Client: What stands out to me at this site is one glutamate on a target helix, with three basic side chains of the binder reaching for it. What are we looking at?

Consultant: The target is the DUF6894 domain-containing protein from Aureimonas sp. Leaf454, and the binder is a 77-residue minibinder. Poses and verdicts alike are computed, not measured: a structure prediction model is used to infer what each change does to the interface.

Target sequence: MRYFFHVRQHSALLKDDDGIELDGIDIVLQEATAGARDIMAERLKQGCPLDVNTTFEVHDEAGSVVLSLSFASVLLMSIKPIEPQIHAPQGRGKAATASSRRP
Starting binder sequence: MDLDEFLQELFKLFRLIRKLKKKGQDEFAQQGEELLELFRNFINYFRENGGEDDDAYYEFMREAKRRLKEFMEEVKQ

Consultant: The glutamate is target Glu31, predicted to form salt bridges with binder Arg15, Arg18 and Lys19. Those sit on the binder's first helix, which supplies most of the contacts; Arg40 on the second helix adds another. Each round changes the template, meaning the best design so far, and only a predicted improvement replaces it.

Client: Start with Asp2Ser/Arg40Gln. Asp2, in the leading loop, has no steady contact with the target. Arg40 forms a salt bridge with target Glu42, though target Lys45 sits close with the same charge. Good or bad for binding?

Consultant: Bad, by prediction: the variant ranks worse, and the template stands. The model finds no placement it trusts, so there are no new contacts to read. Glutamine has no charge to pair with Glu42, which may contribute, but the two changes aren't separated.

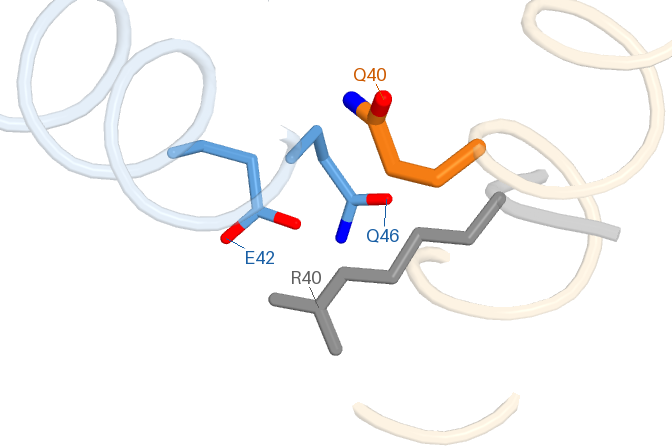
Arg40Gln, with target Glu42 and Gln46. Here and below, any dashes link polar atoms that lie close in one sampled model; the text counts only contacts that most of the models share.

Client: Next, Phe11Val/Asn44Ser. Phe11, mid-helix 1, lies against target Phe5, Ile20, Gly35 and Phe56. Asn44, on helix 2, only grazes target Gln46. Better, worse or tie?

Consultant: Worse, and by a large predicted margin. The template is unchanged. The pose is too uncertain to show what replaces those contacts. A plausible reason is that valine is too small to fill the space of an aromatic ring, though Asn44Ser came along too.

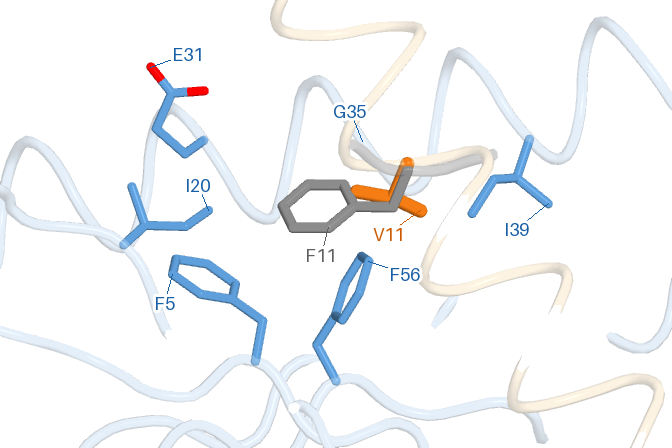
Phe11Val laid onto the earlier design's pose, with target Phe5, Ile20, Glu31, Gly35, Ile39 and Phe56.

Client: Any binding benefit from Leu7His/Arg40His? Leu7 sits on helix 1 against target Val7, Gln9 and Ile39, and Arg40 still pairs with Glu42.

Consultant: None is predicted. It's a liability, and a large one, so the template stays. Again the model can't settle the complex. Histidine is more polar than leucine, which probably suits the greasy Val7 and Ile39 poorly; how much Arg40His adds is unknown.

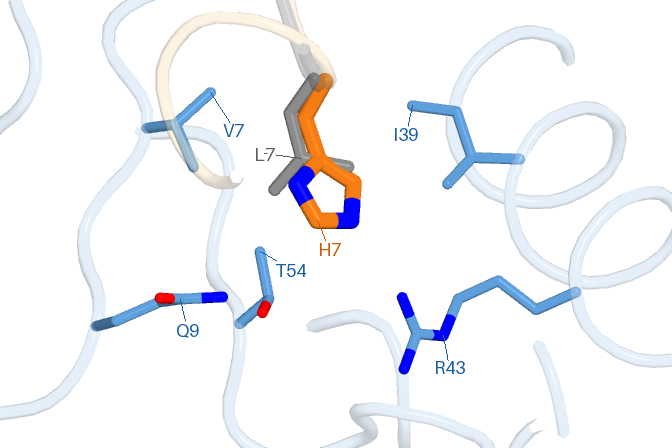
Leu7His, with target Val7, Gln9, Ile39, Arg43 and Thr54.

Client: Now Gln8Glu/Phe11Leu, both on helix 1. The Gln8 side chain hydrogen-bonds to the target backbone at Phe5 and Leu14 and rests on Asp16. Phe11 fills the same pocket as before. Does binding get better or worse?

Consultant: Far worse, most likely, and the template holds. No reliable contacts emerge for either new side chain. Glu8 would put a negative charge near target Asp16, a likely source of repulsion, but Phe11Leu could equally be responsible.

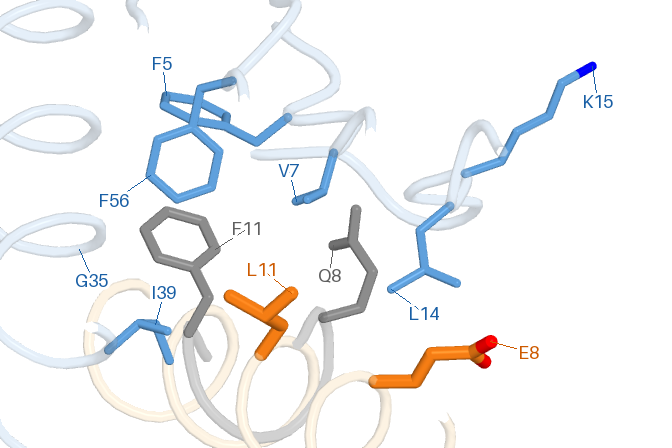
Gln8Glu and Phe11Leu, with target Phe5, Val7, Leu14, Lys15, Gly35, Ile39 and Phe56.

Client: Does Arg15Phe/Arg40Lys improve or worsen binding? Arg15, on helix 1, lies along target Ile20 and pairs with Glu31. Arg40 pairs with Glu42, and lysine would keep its charge.

Consultant: It worsens it greatly, according to the prediction, so the template doesn't move. The modelled pose isn't dependable enough to describe. Phenylalanine could still touch Ile20 but can't form a salt bridge with Glu31, which may be the main loss.

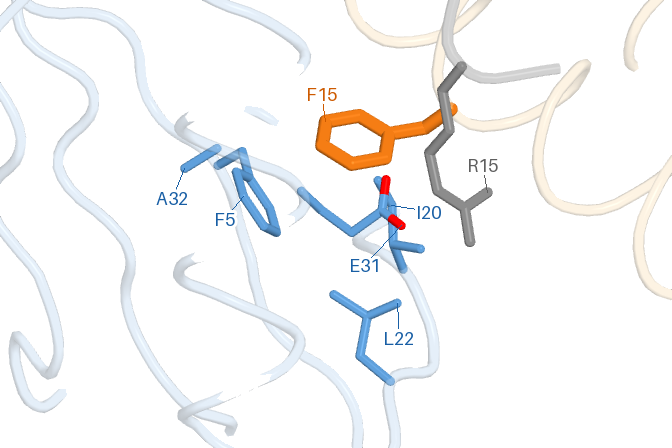
Arg15Phe, with target Phe5, Ile20, Leu22, Glu31 and Ala32.

Client: Asp4Asn/Lys19Ala removes two charges from helix 1. Asp4 hydrogen-bonds to target Gln9 and forms a salt bridge with Arg43, with target Asp51 nearby in like charge. Lys19 pairs with Glu31. Good or bad for binding?

Consultant: Neither, as far as the model can tell. The design ranks about the same, and the template is kept. Asn4 still hydrogen-bonds to Gln9 but no longer pairs with Arg43, while Ala19 has no steady contact. Arg15 and Arg18 also reach Glu31, which may be why losing Lys19 is tolerated.

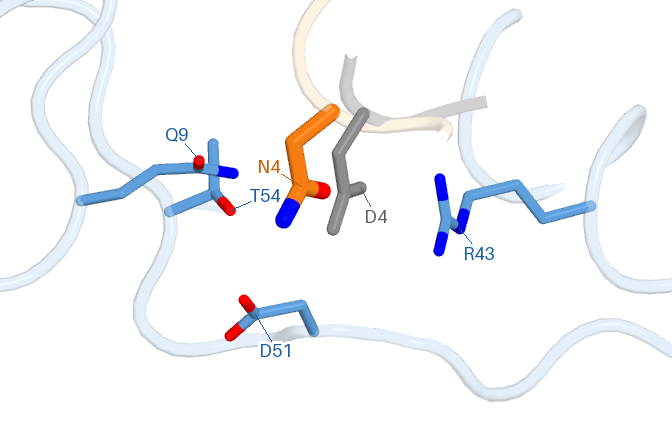
Asp4Asn, with target Gln9, Arg43, Asp51 and Thr54.

Client: Leu3Ile/Arg47Gln, then. Leu3, early in helix 1, rests on target Glu42 and Arg43. Arg47, on helix 2, just brushes Gln46 and Cys48. Better, worse or tie?

Consultant: A predicted tie, so the template carries on unchanged. Ile3 only skims Arg43, and Gln47 brushes the same two residues as the arginine did. These look like light contacts at the edge, where modest swaps cost little.

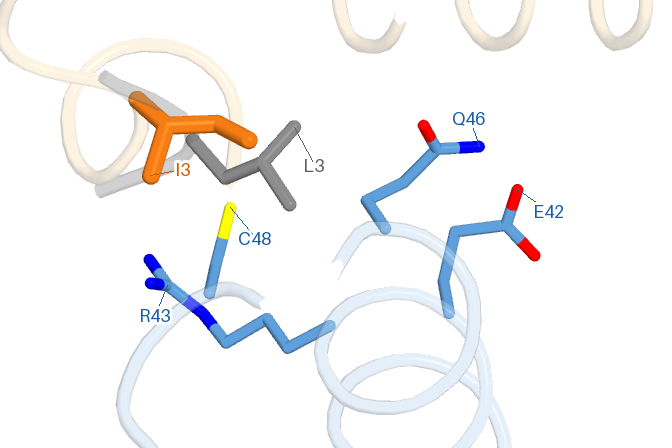
Leu3Ile, with target Glu42, Arg43, Gln46 and Cys48.

Client: Any benefit from Phe11Asp/Phe14Leu? Phe11 touches Phe5, Ile20, Gly35 and Phe56. Phe14, one turn further along helix 1, lies against target Asp38 and Glu42.

Consultant: No, a severe predicted liability. The template remains, and the variant's own contacts can't be trusted. An acidic side chain among Phe5, Ile20 and Phe56 is a likely culprit, but this round can't say what Phe14Leu does alone.

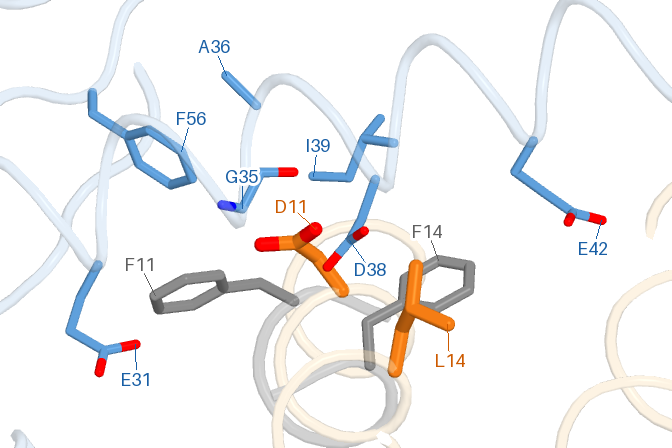
Phe11Asp and Phe14Leu laid onto the earlier design's pose, with target Glu31, Gly35, Ala36, Asp38, Ile39, Glu42 and Phe56.

Client: Gln8Val/Lys69Arg next. Gln8 has its hydrogen bonds to the backbone of Phe5 and Leu14 and its contact with Asp16. Lys69, on helix 3, has no steady contact. Does binding get better or worse?

Consultant: Better, most likely, and both changes enter the template. Val8 now rests on target Val7, Leu14 and Asp16, Leu7 gains Leu14, and Arg69 forms a salt bridge with Asp18. Lys12 gives up its own pairing with Asp18 but keeps Asp16. Greasy contact at position 8 may outweigh the lost hydrogen bonds, though Arg69 could share the credit.

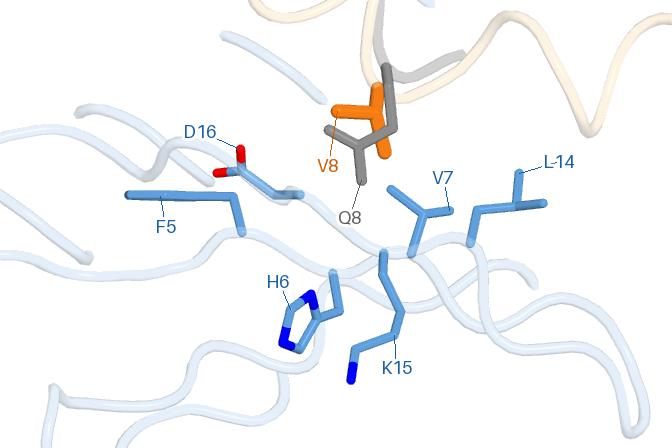
Gln8Val, with target Phe5, His6, Val7, Leu14, Lys15 and Asp16.

Client: From that template, does Lys12Glu/Arg40Ile improve or worsen binding? Lys12, on helix 1, pairs with Asp16, and Arg40 with Glu42.

Consultant: It worsens it, by a wide predicted margin, and the template is retained. The model offers no firm pose. Glu12 would face Asp16 with like charge, and Ile40 can't pair with Glu42. Either could hurt, and the round doesn't tell them apart.

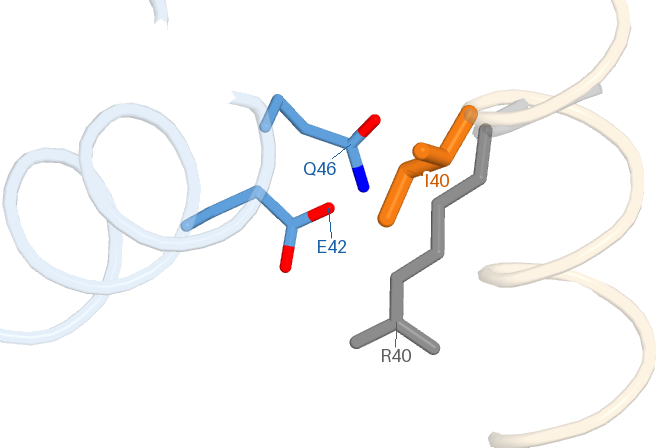
Arg40Ile laid onto the earlier design's pose, with target Glu42 and Gln46.

Client: What about Val8Gly/Lys12Met? Val8 covers Val7, Leu14 and Asp16, and Lys12 pairs with Asp16. Good or bad for binding?

Consultant: Bad, with a large predicted loss, so the template stays put. Gly8 merely skims Val7 and Leu14, and Met12 skims Asp16. Leu7 loses Leu14, and Lys19 loses its salt bridge with Glu31. Glycine has no side chain to cover the greasy patch and methionine no charge for Asp16; the shares are unclear.

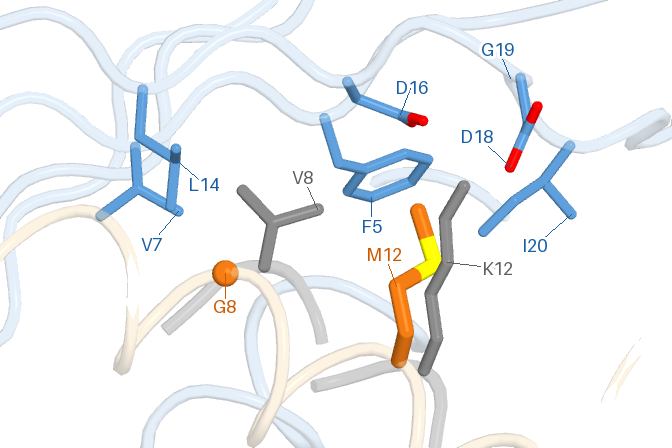
Val8Gly and Lys12Met, with target Phe5, Val7, Leu14, Asp16, Asp18, Gly19 and Ile20.

Client: Phe11Gln/Arg15Lys now. Phe11 is in its pocket of Phe5, Ile20, Gly35 and Phe56, and Arg15 lies on Ile20 and pairs with Glu31. Better, worse or tie?

Consultant: Worse, again by a lot in the prediction. The template is untouched, and neither new side chain has a trustworthy position. Glutamine is polar where the surroundings are mostly greasy, a likely problem. Lys15 keeps the positive charge, so its part is harder to judge.

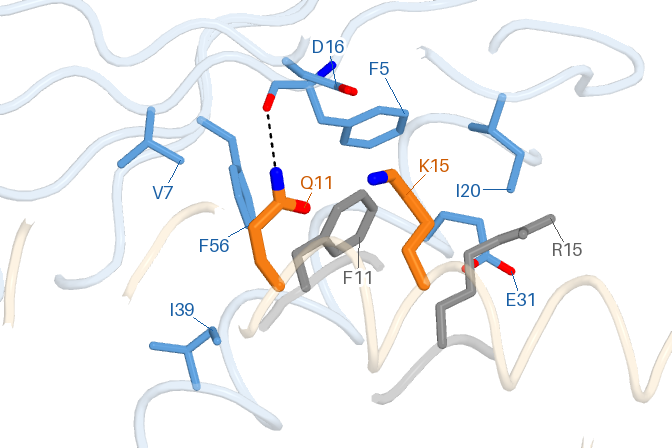
Phe11Gln and Arg15Lys, with target Phe5, Val7, Asp16, Ile20, Glu31, Ile39 and Phe56.

Client: Any benefit from Phe11Leu/Arg47Gln? It pairs a greasy replacement for Phe11 in that pocket with a swap at Arg47, which only brushes Gln46 and Cys48.

Consultant: None predicted; it's a major liability, and the template persists. This time the contacts are visible. Leu11 keeps Phe5, Gly35 and Phe56 but loses Ile20, and Gln47 brushes only Cys48. Lys12 gains Asp18, yet Leu7 loses Leu14, and Arg15 and Lys19 lose their salt bridges with Glu31. Leucine is smaller than phenylalanine and has no ring, so it may fill the pocket poorly. Arg47Gln looked harmless alongside Leu3Ile, so suspicion falls on Phe11Leu.

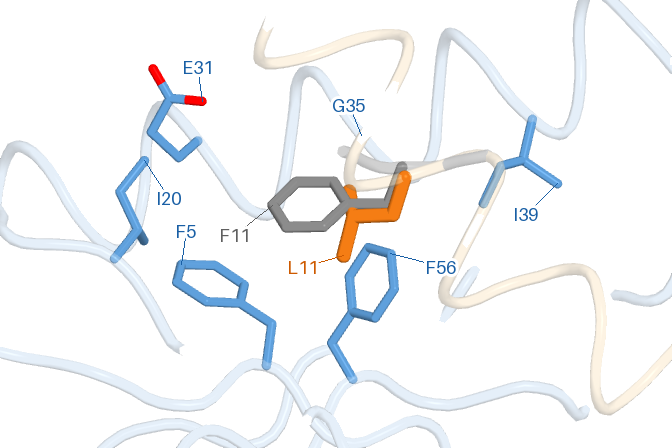
Phe11Leu, with target Phe5, Ile20, Glu31, Gly35, Ile39 and Phe56.

Client: Glu5Trp/Val8Ala, both on helix 1: Glu5 grazes Leu14, and Val8 lies on Val7, Leu14 and Asp16. Does binding get better or worse?

Consultant: Worse, most likely, so the template is not replaced. Trp5 still only grazes Leu14, and Ala8 has slight contact with Phe5 and Val7. Lys12 gains Asp18, but Leu7 loses Leu14 and Lys19 loses Glu31. Alanine's smaller side chain probably covers less of the patch, though Glu5Trp may matter too.

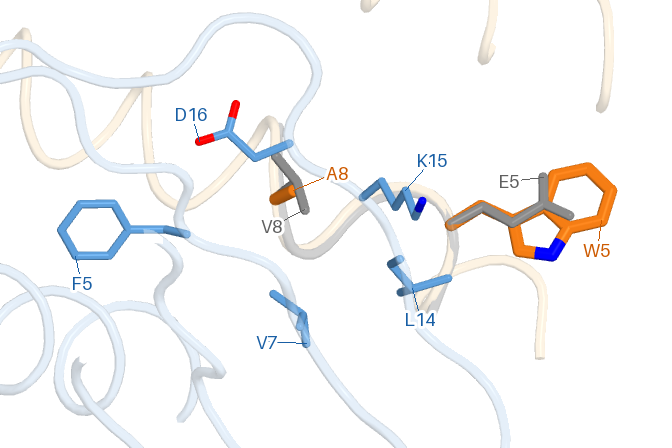
Glu5Trp and Val8Ala, with target Phe5, Val7, Leu14, Lys15 and Asp16.

Client: Does Arg18Val/Arg40Lys improve or worsen binding? Arg18, on helix 1, pairs with both Glu31 and Asp38, and Arg40 pairs with Glu42.

Consultant: It worsens it, and the predicted drop is large. The template survives; the variant's pose does not hold up well enough to read. Valine can't pair with either acid, which may explain part of it, but Arg40Lys is mixed in.

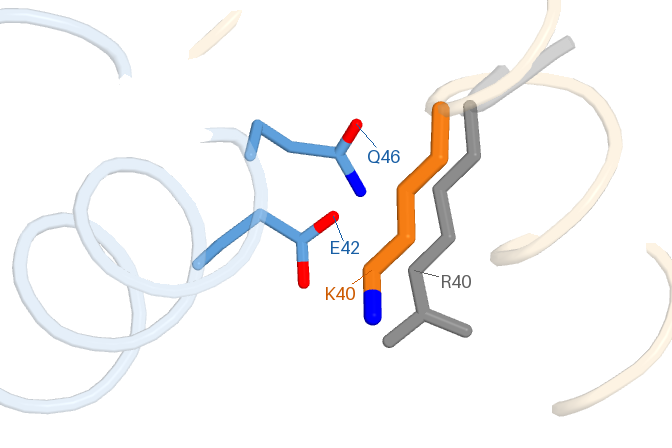
Arg40Lys laid onto the earlier design's pose, with target Glu42 and Gln46.

Client: Met1His/Phe14Leu, then. Met1, in the leading loop, has no steady contact, and Phe14 lies against Asp38 and Glu42. Good or bad for binding?

Consultant: Good, on the model's evidence, and both changes join the template. Leu14 rests on Asp38 and Ile39, Leu10 picks up Glu42, and Val8 picks up Lys15. Leu7 gives up Leu14, and Arg40 keeps only its salt bridge with Glu42. His1 still has no steady contact, so Phe14Leu is the likelier contributor, perhaps because the smaller side chain fits better beside Ile39. It isn't proven alone.

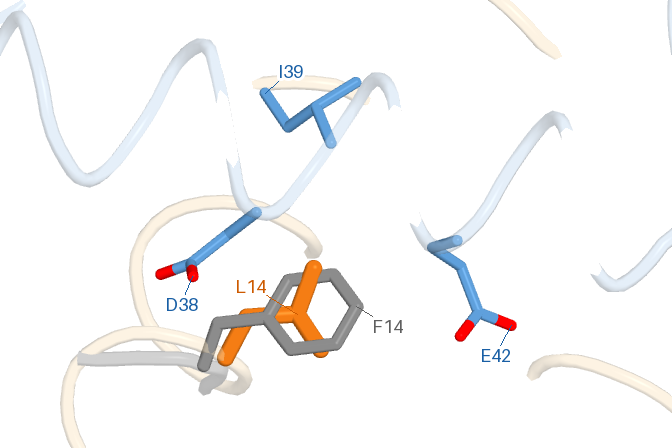
Phe14Leu, with target Asp38, Ile39 and Glu42.

Client: On the new template, Leu3Ile/Arg18Leu. Leu3 now just grazes Arg43, and Arg18 pairs with Glu31 and Asp38. Better, worse or tie?

Consultant: Tie, as predicted, which leaves the template alone. The backbone of Ile3 hydrogen-bonds to Arg43, and its side chain reaches Arg43 and Cys48. Leu18 only skims Asp38. Arg15 shifts toward Ala34 and Gly35 and pairs with Asp38, letting go of Ile20, while Val8 loses Lys15. That new pairing may offset the charge lost at position 18.

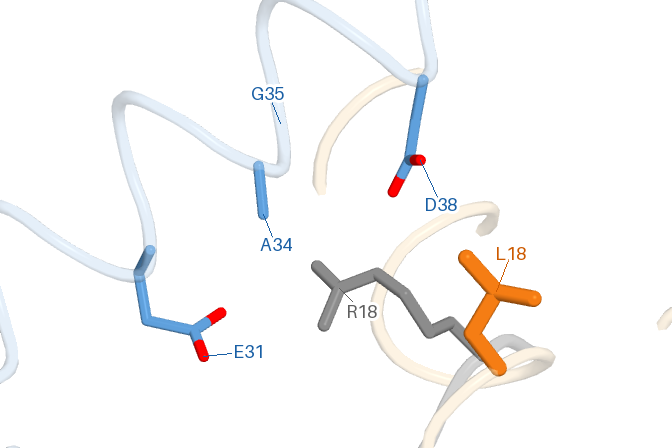
Arg18Leu, with target Glu31, Ala34, Gly35 and Asp38.

Client: Any benefit from Leu14Ile/Arg40Lys? Leu14 rests on Asp38 and Ile39, and Arg40 pairs with Glu42 near Lys45.

Consultant: None; the prediction calls it a liability, so the template remains. Ile14 keeps Asp38 but loses Ile39, and Leu10 loses Glu42. Lys40 holds its salt bridge with Glu42 and adds contact with Gln46. Isoleucine's different shape may suit position 14 less well, but neither change is isolated.

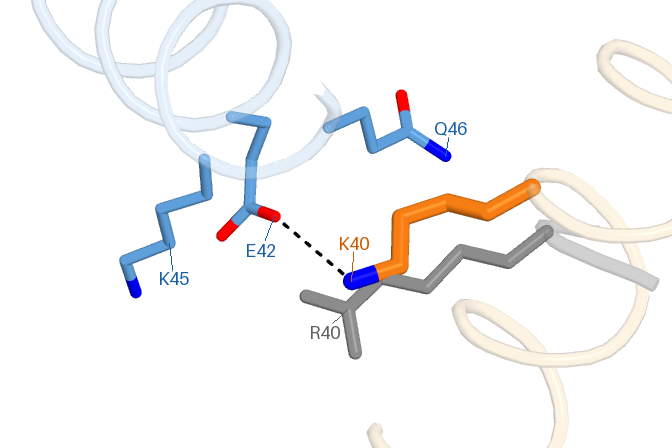
Arg40Lys, with target Glu42, Lys45 and Gln46.

Client: And Leu3Val/Lys12His? Leu3 grazes Arg43, and Lys12 forms a salt bridge with Asp16. Does binding get better or worse?

Consultant: Better, most likely, and both changes go into the template. His12 hydrogen-bonds to Asp16 and rests on Asp16 and Ile20. Val3 grazes Arg43 and Cys48, Leu7 regains Leu14, and Arg40 touches Gln46. Histidine's ring can hydrogen-bond and also make greasy contact, which may suit this spot, though Leu3Val could contribute.

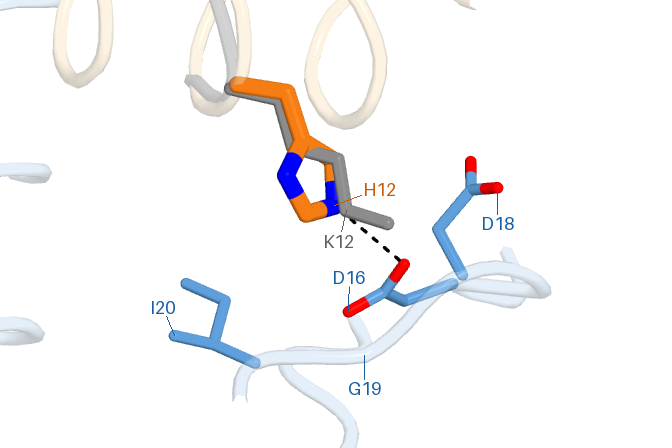
Lys12His, with target Asp16, Asp18, Gly19 and Ile20.

Client: So which design comes out best overall?

Consultant: This last template does. It carries Met1His, Leu3Val, Gln8Val, Lys12His, Phe14Leu and Lys69Arg, and is predicted to bind far better than the start, with a confidently modelled interface. Whether it really binds is unknown.

Final binder sequence: HDVDEFLVELFHLLRLIRKLKKKGQDEFAQQGEELLELFRNFINYFRENGGEDDDAYYEFMREAKRRLREFMEEVKQ

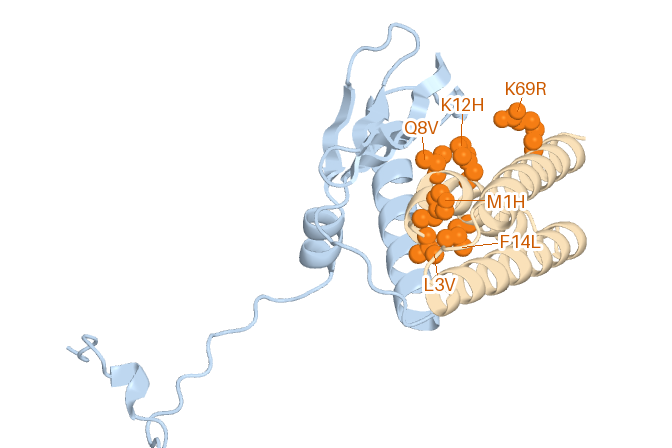
The whole final complex, target pale blue and binder pale orange, with the side chains that differ from the start as orange spheres.

Client: What does this target want from a binder, then?

Consultant: The predictions favor a greasy ridge along helix 1, flanked by positive charge. Position 11 is the clearest case. It wants phenylalanine against Phe5, Ile20, Gly35 and Phe56; valine, leucine, aspartate and glutamine all came out far worse, though always with a partner change. Position 8 favors valine over glutamine, while rounds with glycine, alanine or glutamate there fell back. Leu7 seems best left greasy, on the evidence of one paired round. At position 14, leucine looks preferable to phenylalanine, and isoleucine doubtful.

For charge, keep Arg15 facing Glu31; both rounds that replaced it fell sharply, again with partners. Arg18 is less clear, since leucine was tolerated and valine came with a large loss. Lys19 looks expendable. Position 12 favors a side chain that can engage Asp16, with histidine ahead of lysine and glutamate or methionine best avoided. Arg40 is worth keeping opposite Glu42, since every round that changed it did worse, but none tested it alone. Arg69 may help by pairing with Asp18.

The edges are forgiving: position 3 accepts leucine, isoleucine or valine, and Asp4Asn cost nothing visible. Above all, the predictions advise against shrinking Phe11, or putting polar or acidic groups in its pocket, and against setting negative charge beside Asp16.